# Side-chain edits in a nanobody against an excisionase family protein

The target was an excisionase family DNA binding protein from Actinomycetes.

Target sequence: MSAPSITRTDEQSHTLLTVEQAARRLSLGRTTMFQLIKTGAVVSVRIGRARRVPVEALDAYVEELTGKHAA

Starting nanobody, numbered sequentially rather than by an antibody scheme: EVQLVESGGGLVQPGGSLTLSCAASGFTFSDYFMAWYRQAPGKKRELVAGILPGGFAVYMDSVKGRFTISRDNAKNSVYLQMNSLRAEDTAVYYCAAADIDTPFRRGDYDYWGQGTLVTVSS

Predicted structure:
């Protein structure tokens, strides 16, 4: 059962992660992820008092490191 | 004072395997994204694989399933295991390092090695 289920939202498909979840996704320590957020290397948002990391911010961080679209 | 020294290149037949190594010194290895790039004659240098300090790895599509990047933070070393080699993998392979805290730097790596030649030929 591998039917595509994305019917819309090609520009609005966001998954928000906790800082701990974001760190695990990149196999980094939690303190390291906070440092990346603090320096602006990883973009985050605040939802009330909670800080969240969009999954695409992690993808963008990896693309920035690799220069995949810099040429 | 900073050095990235690649080794393990050579001549290998199609379908063969090679392991590249890169020994790093002069910086705090665990703060760096490590990558292998390659450049074939007449072509632009291209990313092959990269790895964050904790082991998160990325690969270009054409090498997925054939190449494995790994690192040993205690030995300040990064490795590229290359299996099922093909003629199009012939290139000079470069080790490169980028500080993981460097925002807004697209592929502008802080340090580059001198390269090691891999030739895949029958």
């Amino acid at each position: 059962m591998s039917a595509p289920s994305i019917t819309r939202t090609d520009e609005q498909s966001h998954t928000l992660l906790t800082v701990e979840q974001a760190a695990r996704r990149l196999s980094l320590g939690r303190t390291t992820m906070f440092q990346l957020i603090k320096t602006g290397a990883v973009v985050s948002v605040r939802i009330g008092r909670a800080r969240r990391v969009p999954v695409e911010a992690l993808d963008a961080y990896v693309e920035e490191l690799t220069g995949k679209h810099a040429a | 004072e900073v050095q990235l020294v690649e080794s393990g290149g050579g001549l290998v037949q199609p379908g063969g395997s090679l392991t590249l190594s890169c020994a790093a010194s002069g910086f705090t290895f665990s703060d760096y994204f490590m990558a292998w790039y390659r450049q074939a004659p007449g072509k632009k240098r291209e990313l092959v694989a990269g790895i964050l300090p904790g082991g998160f790895a990325v690969y270009m599509d054409s090498v997925k399933g054939r190449f494995t990047i790994s690192r040993d933070n205690a030995k300040n070393s990064v490795y590229l295991q290359m299996n099922s080699l093909r003629a199009e993998d012939t290139a000079v392979y470069y080790c490169a390092a980028a500080d993981i805290d460097t925002p807004f730097r697209r592929g502008d790596y802080d340090y580059w090695g001198q390269g090691t030649l891999v030739t895949v030929s029958s």

All structures and effects on binding were computed, not measured by experiment.

## CDR3 and its neighbours

The first design carried F33N/I100W/P103Q. In the starting nanobody, Phe33 of CDR1 rested on target Leu65 and Thr66. In CDR3, Ile100 made a backbone hydrogen bond to target Tyr61, and Pro103 lay against target Ala41. Our model suggested that these edits severely hindered recognition. No reliable binding pose emerged, and no single edit could be blamed.

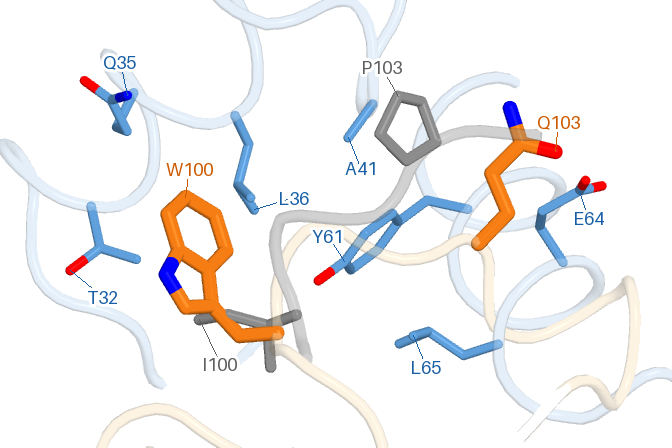
I100W/P103Q laid onto the earlier pose near target Ala41, Tyr61 and Leu65, with old side chains gray, new ones orange and target residues blue. Here and below, any dashes link polar atoms that lie close in one sampled model; only those that persist from model to model count as bonds in the text.

V58E/I100F/P103K changed the same two CDR3 residues and Val58 of CDR2, which grazed target Val62 and Thr66. Had it been adopted, the predicted hold on the target would have been far weaker. This design could not be placed reliably either, so the start remained the running best.

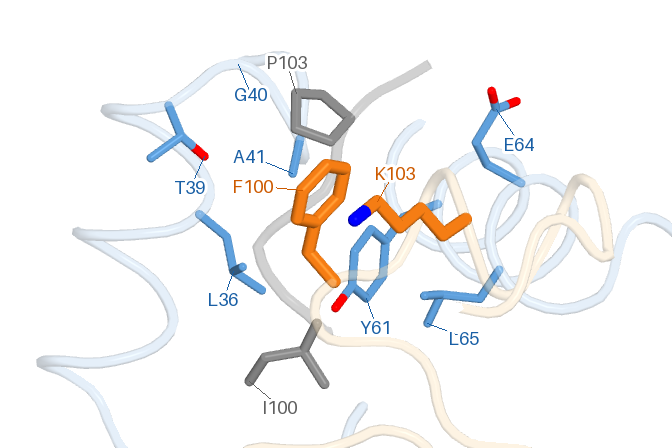
I100F/P103K laid onto the earlier pose near target Ala41, Tyr61 and Glu64.

Consider F104P, which replaced a CDR3 phenylalanine that only brushed target Gly40 and Glu64. It greatly helped predicted binding and was carried forward. Pro104 and binder Leu52 both settled against target Leu65, while binder Pro103 reached target Glu64. Removing a bulky, poorly engaged ring may have let the loop sit closer.

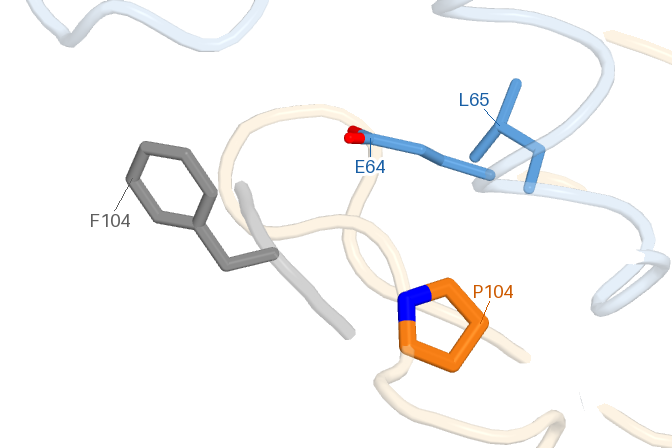
F104P beside target Glu64 and Leu65, with the old binder laid onto the new pose.

D101S replaced a CDR3 aspartate in marginal contact with target Gln35, Leu36, Thr39 and Ala41. Our model suggested that it enhanced recognition, and it joined the running best. Ser101 made a backbone hydrogen bond to target Thr39. Losing a charge beside this partly nonpolar patch may also have helped.

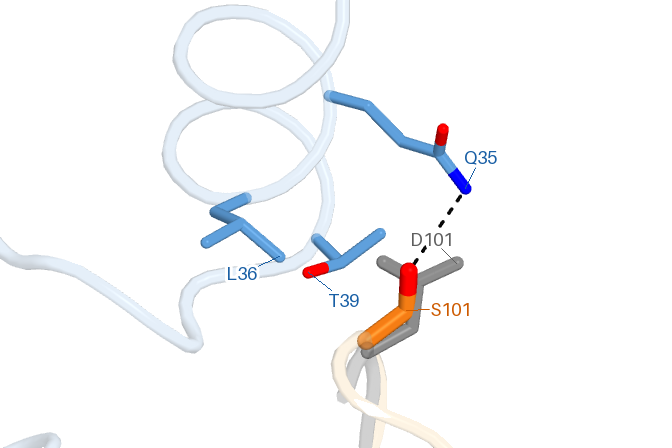
D101S beside target Gln35, Leu36 and Thr39.

R106G removed a CDR3 arginine that had initially formed a salt bridge with target Glu64 but now lay against target Ala70. With this edit, the target was expected to be held about equally tightly, and the running best stood. Gly106 merely skimmed target Gly67, so the arginine's contact apparently contributed little.

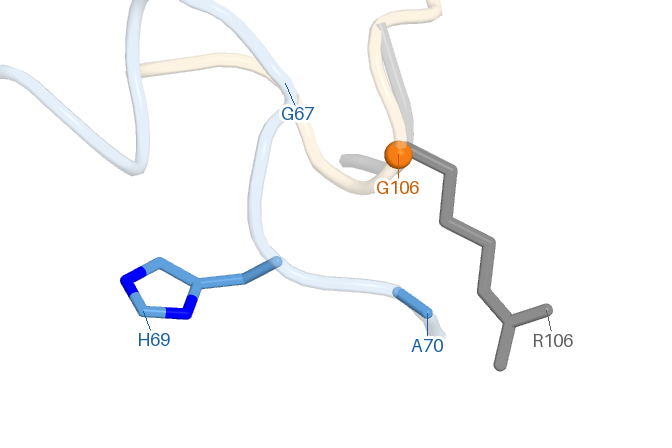
R106G near target Gly67, His69 and Ala70.

Take next D99N/S101Y/R106G, all in CDR3. Asp99 had no persistent contact, Ser101 bonded to target Thr39, and Arg106 met target Ala70. The combination helped predicted binding and became the running best. Tyr101 spread across Thr32, Gln35 and Leu36 on a target helix, while Asn99 stayed unengaged and Gly106 grazed target Gly67. Aromatic packing was the likeliest explanation, although S101Y was never tested alone.

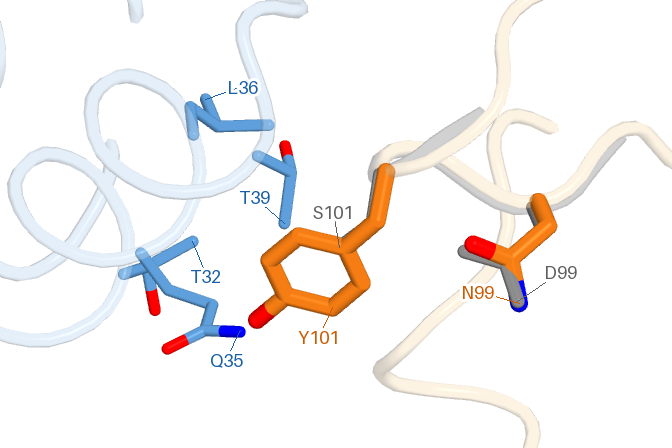
S101Y and D99N, shown with target Thr32, Gln35, Leu36 and Thr39.

## CDR2 and the flank of CDR3

G54H/F56D/P103H altered two loops. In CDR2, Gly54 brushed target Ser27 and Leu28, and Phe56 rested on target Leu26 and Val62. In CDR3, Pro103 nestled among target Ala41, Tyr61, Glu64 and Leu65. Our model suggested that the edits severely hindered recognition, and they were dropped. A charge facing nonpolar residues or crowding by histidine might have been responsible, but there was no dependable pose to check.

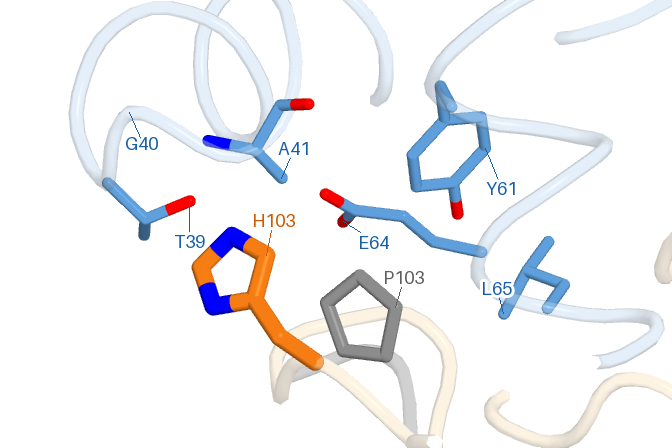
P103H near target Ala41, Tyr61, Glu64 and Leu65.

D110Q neutralized a CDR3 residue with no lasting target contact. Had it been adopted, the modelled grip would have been about the same. Gln110 was equally unengaged, suggesting that this charge mattered little to the interface.

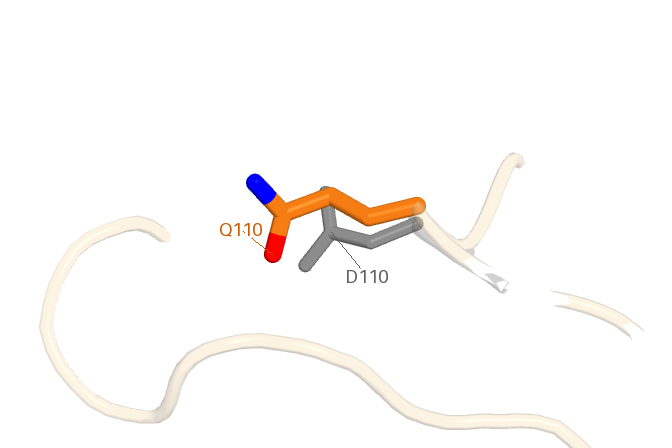
D110Q, with no target residue close enough to draw.

## Around target Leu65

Now consider F33N/V58L/Y101W. Binder Phe33 lay on target Leu65, Val58 grazed target Val62 and Thr66, and Tyr101 covered target Thr32, Gln35 and Leu36. The set badly hurt predicted binding and was discarded. Asn33 still met target Leu65 and added a hydrogen bond to target Tyr61, Leu58 pressed against target Val62, and Trp101 kept the tyrosine's partners. Binder Leu52 and Phe56 also reached target Leu28 and Arg25, respectively. These contacts did not explain the loss.

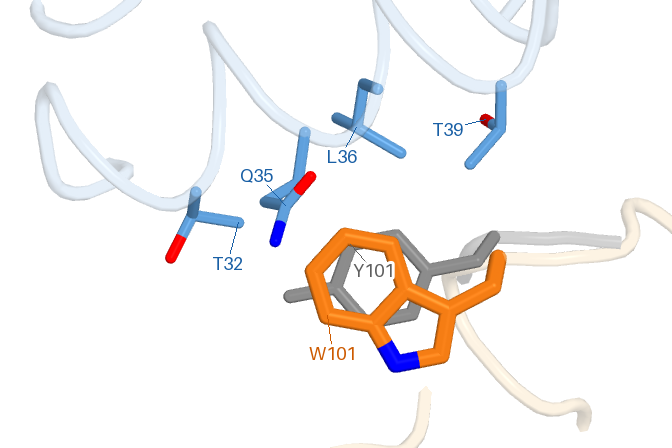
Y101W beside target Thr32, Gln35, Leu36 and Thr39.

F33L exchanged the ring lying on target Leu65 for a smaller, branched side chain. Our model suggested that this greatly hindered recognition, so Phe33 stayed. Leu33 touched the same residue, implying that hydrophobicity alone was insufficient and that the ring's size or flatness mattered.

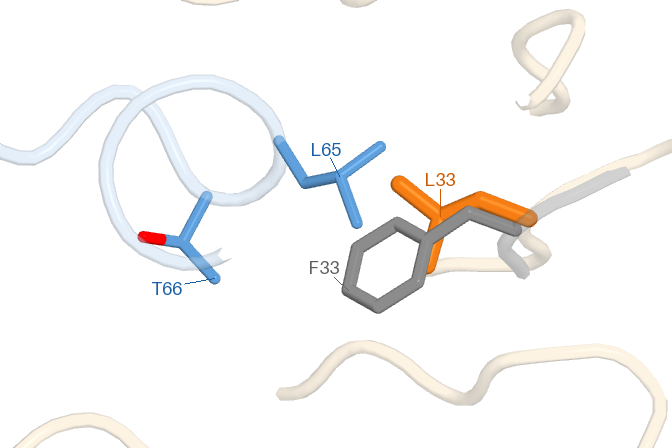
F33L beside target Leu65 and Thr66.

P104K replaced the proline that rested on target Leu65. With lysine there, the target was predicted to be held about as tightly, and the running best was unchanged. Lys104 only brushed target Glu64, and binder Leu52 lost its contact with target Leu65. The earlier gain at position 104 therefore probably owed more to removing phenylalanine than to adding proline.

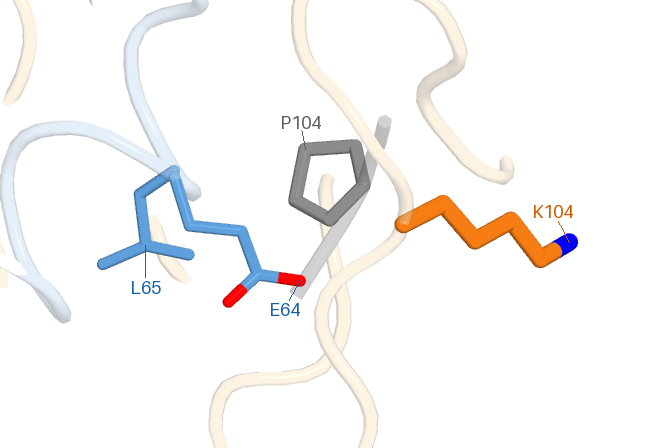
P104K beside target Glu64 and Leu65.

## The target's loops and adjoining helices

Turn to G54Q/P103H/G106N. Binder Gly54 lightly touched target Ser27 and Leu28, Gly106 grazed target Gly67, and Pro103 sat between target Ala41 and the helix bearing Tyr61, Glu64 and Leu65. The edits sharply hurt predicted binding and were not kept. Gln54 met target Ser27, and Asn106 met target Ala70. His103 gained a hydrogen bond to target Glu64 but lost Tyr61 and Leu65. Binder Leu52 also left target Leu65, and Phe56 traded target Val62 for Arg25. The new contacts apparently failed to replace the lost nonpolar packing.

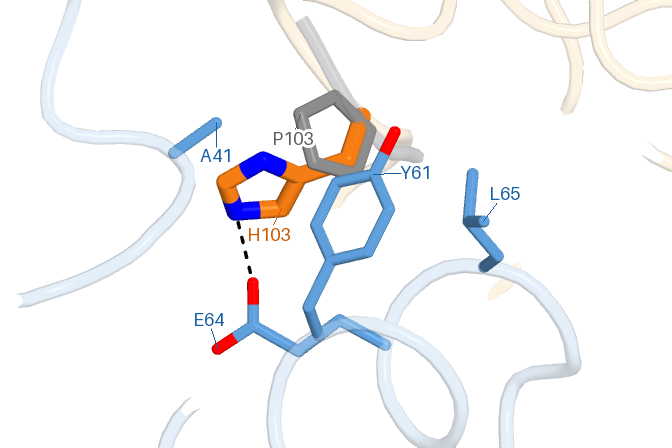
P103H among target Ala41, Tyr61, Glu64 and Leu65.

G54Y/I100N/G107L replaced Gly54 near target Ser27 and Leu28, Ile100 with its bond to target Tyr61, and Gly107 of CDR3, which skimmed target Gly67. Our model suggested much poorer recognition, and the design was set aside. Asn100 preserved the backbone hydrogen bond, Tyr54 scarcely reached target Ser27, and Leu107 had no stable partner. Losing isoleucine's nonpolar bulk or glycine's backbone freedom could have mattered, but the contacts left the cause open.

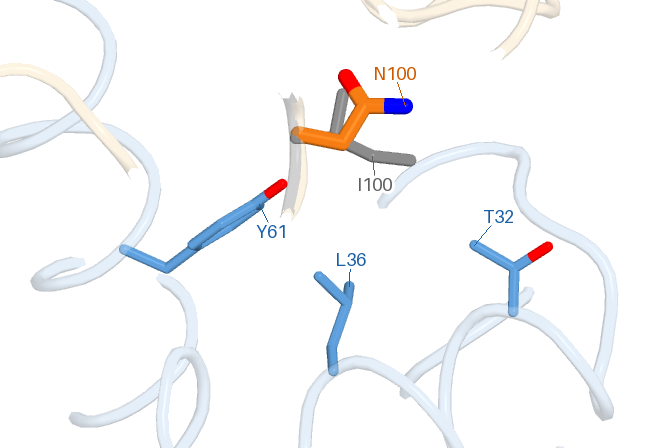
I100N near target Thr32, Leu36 and Tyr61.

P103R changed only the proline seated among target Ala41, Tyr61, Glu64 and Leu65. Had it been adopted, the predicted hold would have been weaker. Of those partners, Arg103 retained only Ala41. A long, charged chain probably fitted this recess less well than a compact ring.

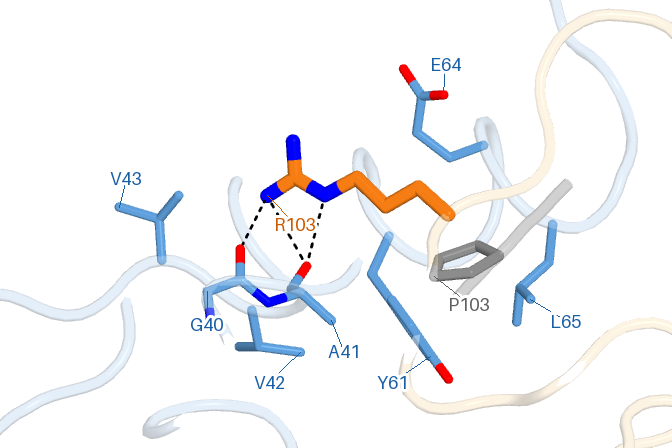
P103R near target Ala41, Tyr61, Glu64 and Leu65.

Consider F33N alone, which removed the ring from target Leu65. It greatly hurt predicted binding and was rejected. Asn33 maintained the contact, and binder Val58 settled onto target Thr66, but like leucine, asparagine seemed a poor substitute for a broad aromatic face. This edit may have been enough to undermine both earlier combinations containing it.

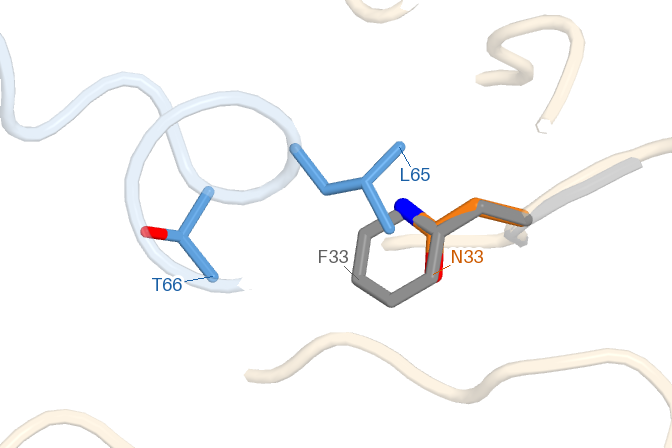
F33N beside target Leu65 and Thr66.

G107N added a polar side chain where glycine had grazed target Gly67. Our model suggested essentially unchanged recognition, and the running best stood. Asn107 only brushed target Thr66 and Gly67, consistent with a peripheral position.

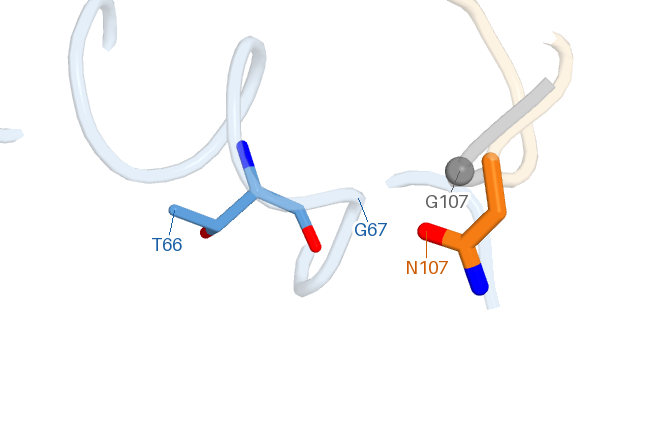
G107N beside target Thr66 and Gly67.

F56Y added a hydroxyl to the CDR2 ring resting on target Leu26 and Val62. With this edit, the target was expected to be held about equally tightly, so Phe56 remained. Tyr56 lost target Val62 but kept Leu26, which may have been the more important contact.

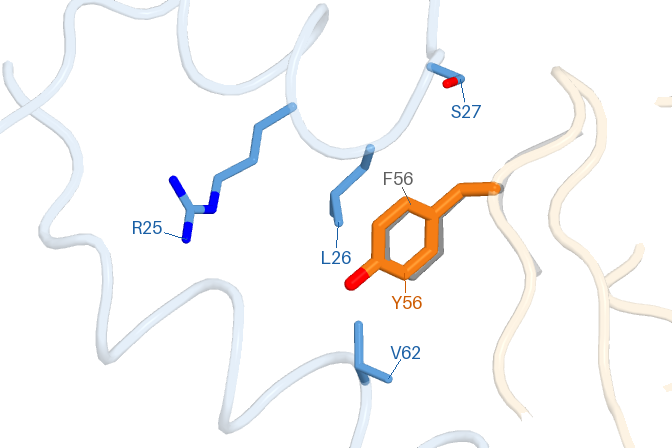
F56Y near target Arg25, Leu26, Ser27 and Val62.

## The interface as a whole

The best design overall differed from the start by D99N/D101Y/F104P/R106G. Its interface was confidently modelled, and its predicted binding was far better.

Final sequence: EVQLVESGGGLVQPGGSLTLSCAASGFTFSDYFMAWYRQAPGKKRELVAGILPGGFAVYMDSVKGRFTISRDNAKNSVYLQMNSLRAEDTAVYYCAAANIYTPPRGGDYDYWGQGTLVTVSS

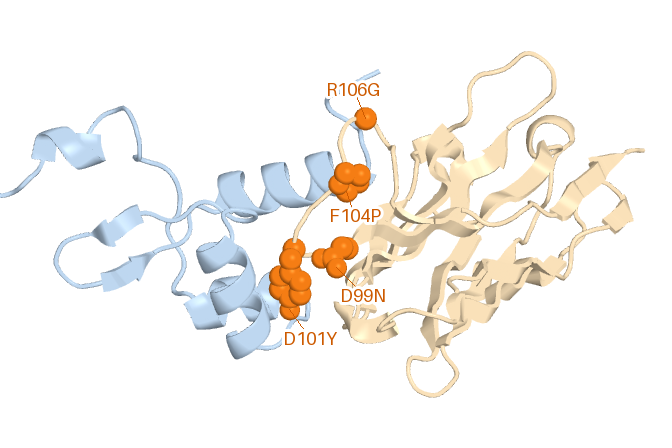
The final complex, with the target pale blue, the binder pale orange and side chains that differ from the start as orange spheres.

The predictions favored a binder that surrounded target Leu65 with nonpolar side chains, supplied here by Phe33, Leu52, Pro103 and Pro104. Among the residues tried, phenylalanine at 33 and proline at 103 fared best, whereas 104 accepted proline or lysine. The favored design also placed tyrosine at 101 against target Thr32, Gln35 and Leu36, and an aromatic ring at 56 against target Leu26. Hydrogen bonds from binder Ile100 to target Tyr61 and from binder Tyr109 to the backbone of target Leu65 accompanied this packing. Binder Leu47 and Pro53 covered target Thr66 and Leu28, respectively.

Binder positions 106, 107 and 110 tolerated the single edits tried. The predictions argued against a smaller side chain at 33, aspartate at 101, a long or bulky residue at 103 and phenylalanine at 104, and against giving up nonpolar packing for an extra hydrogen bond.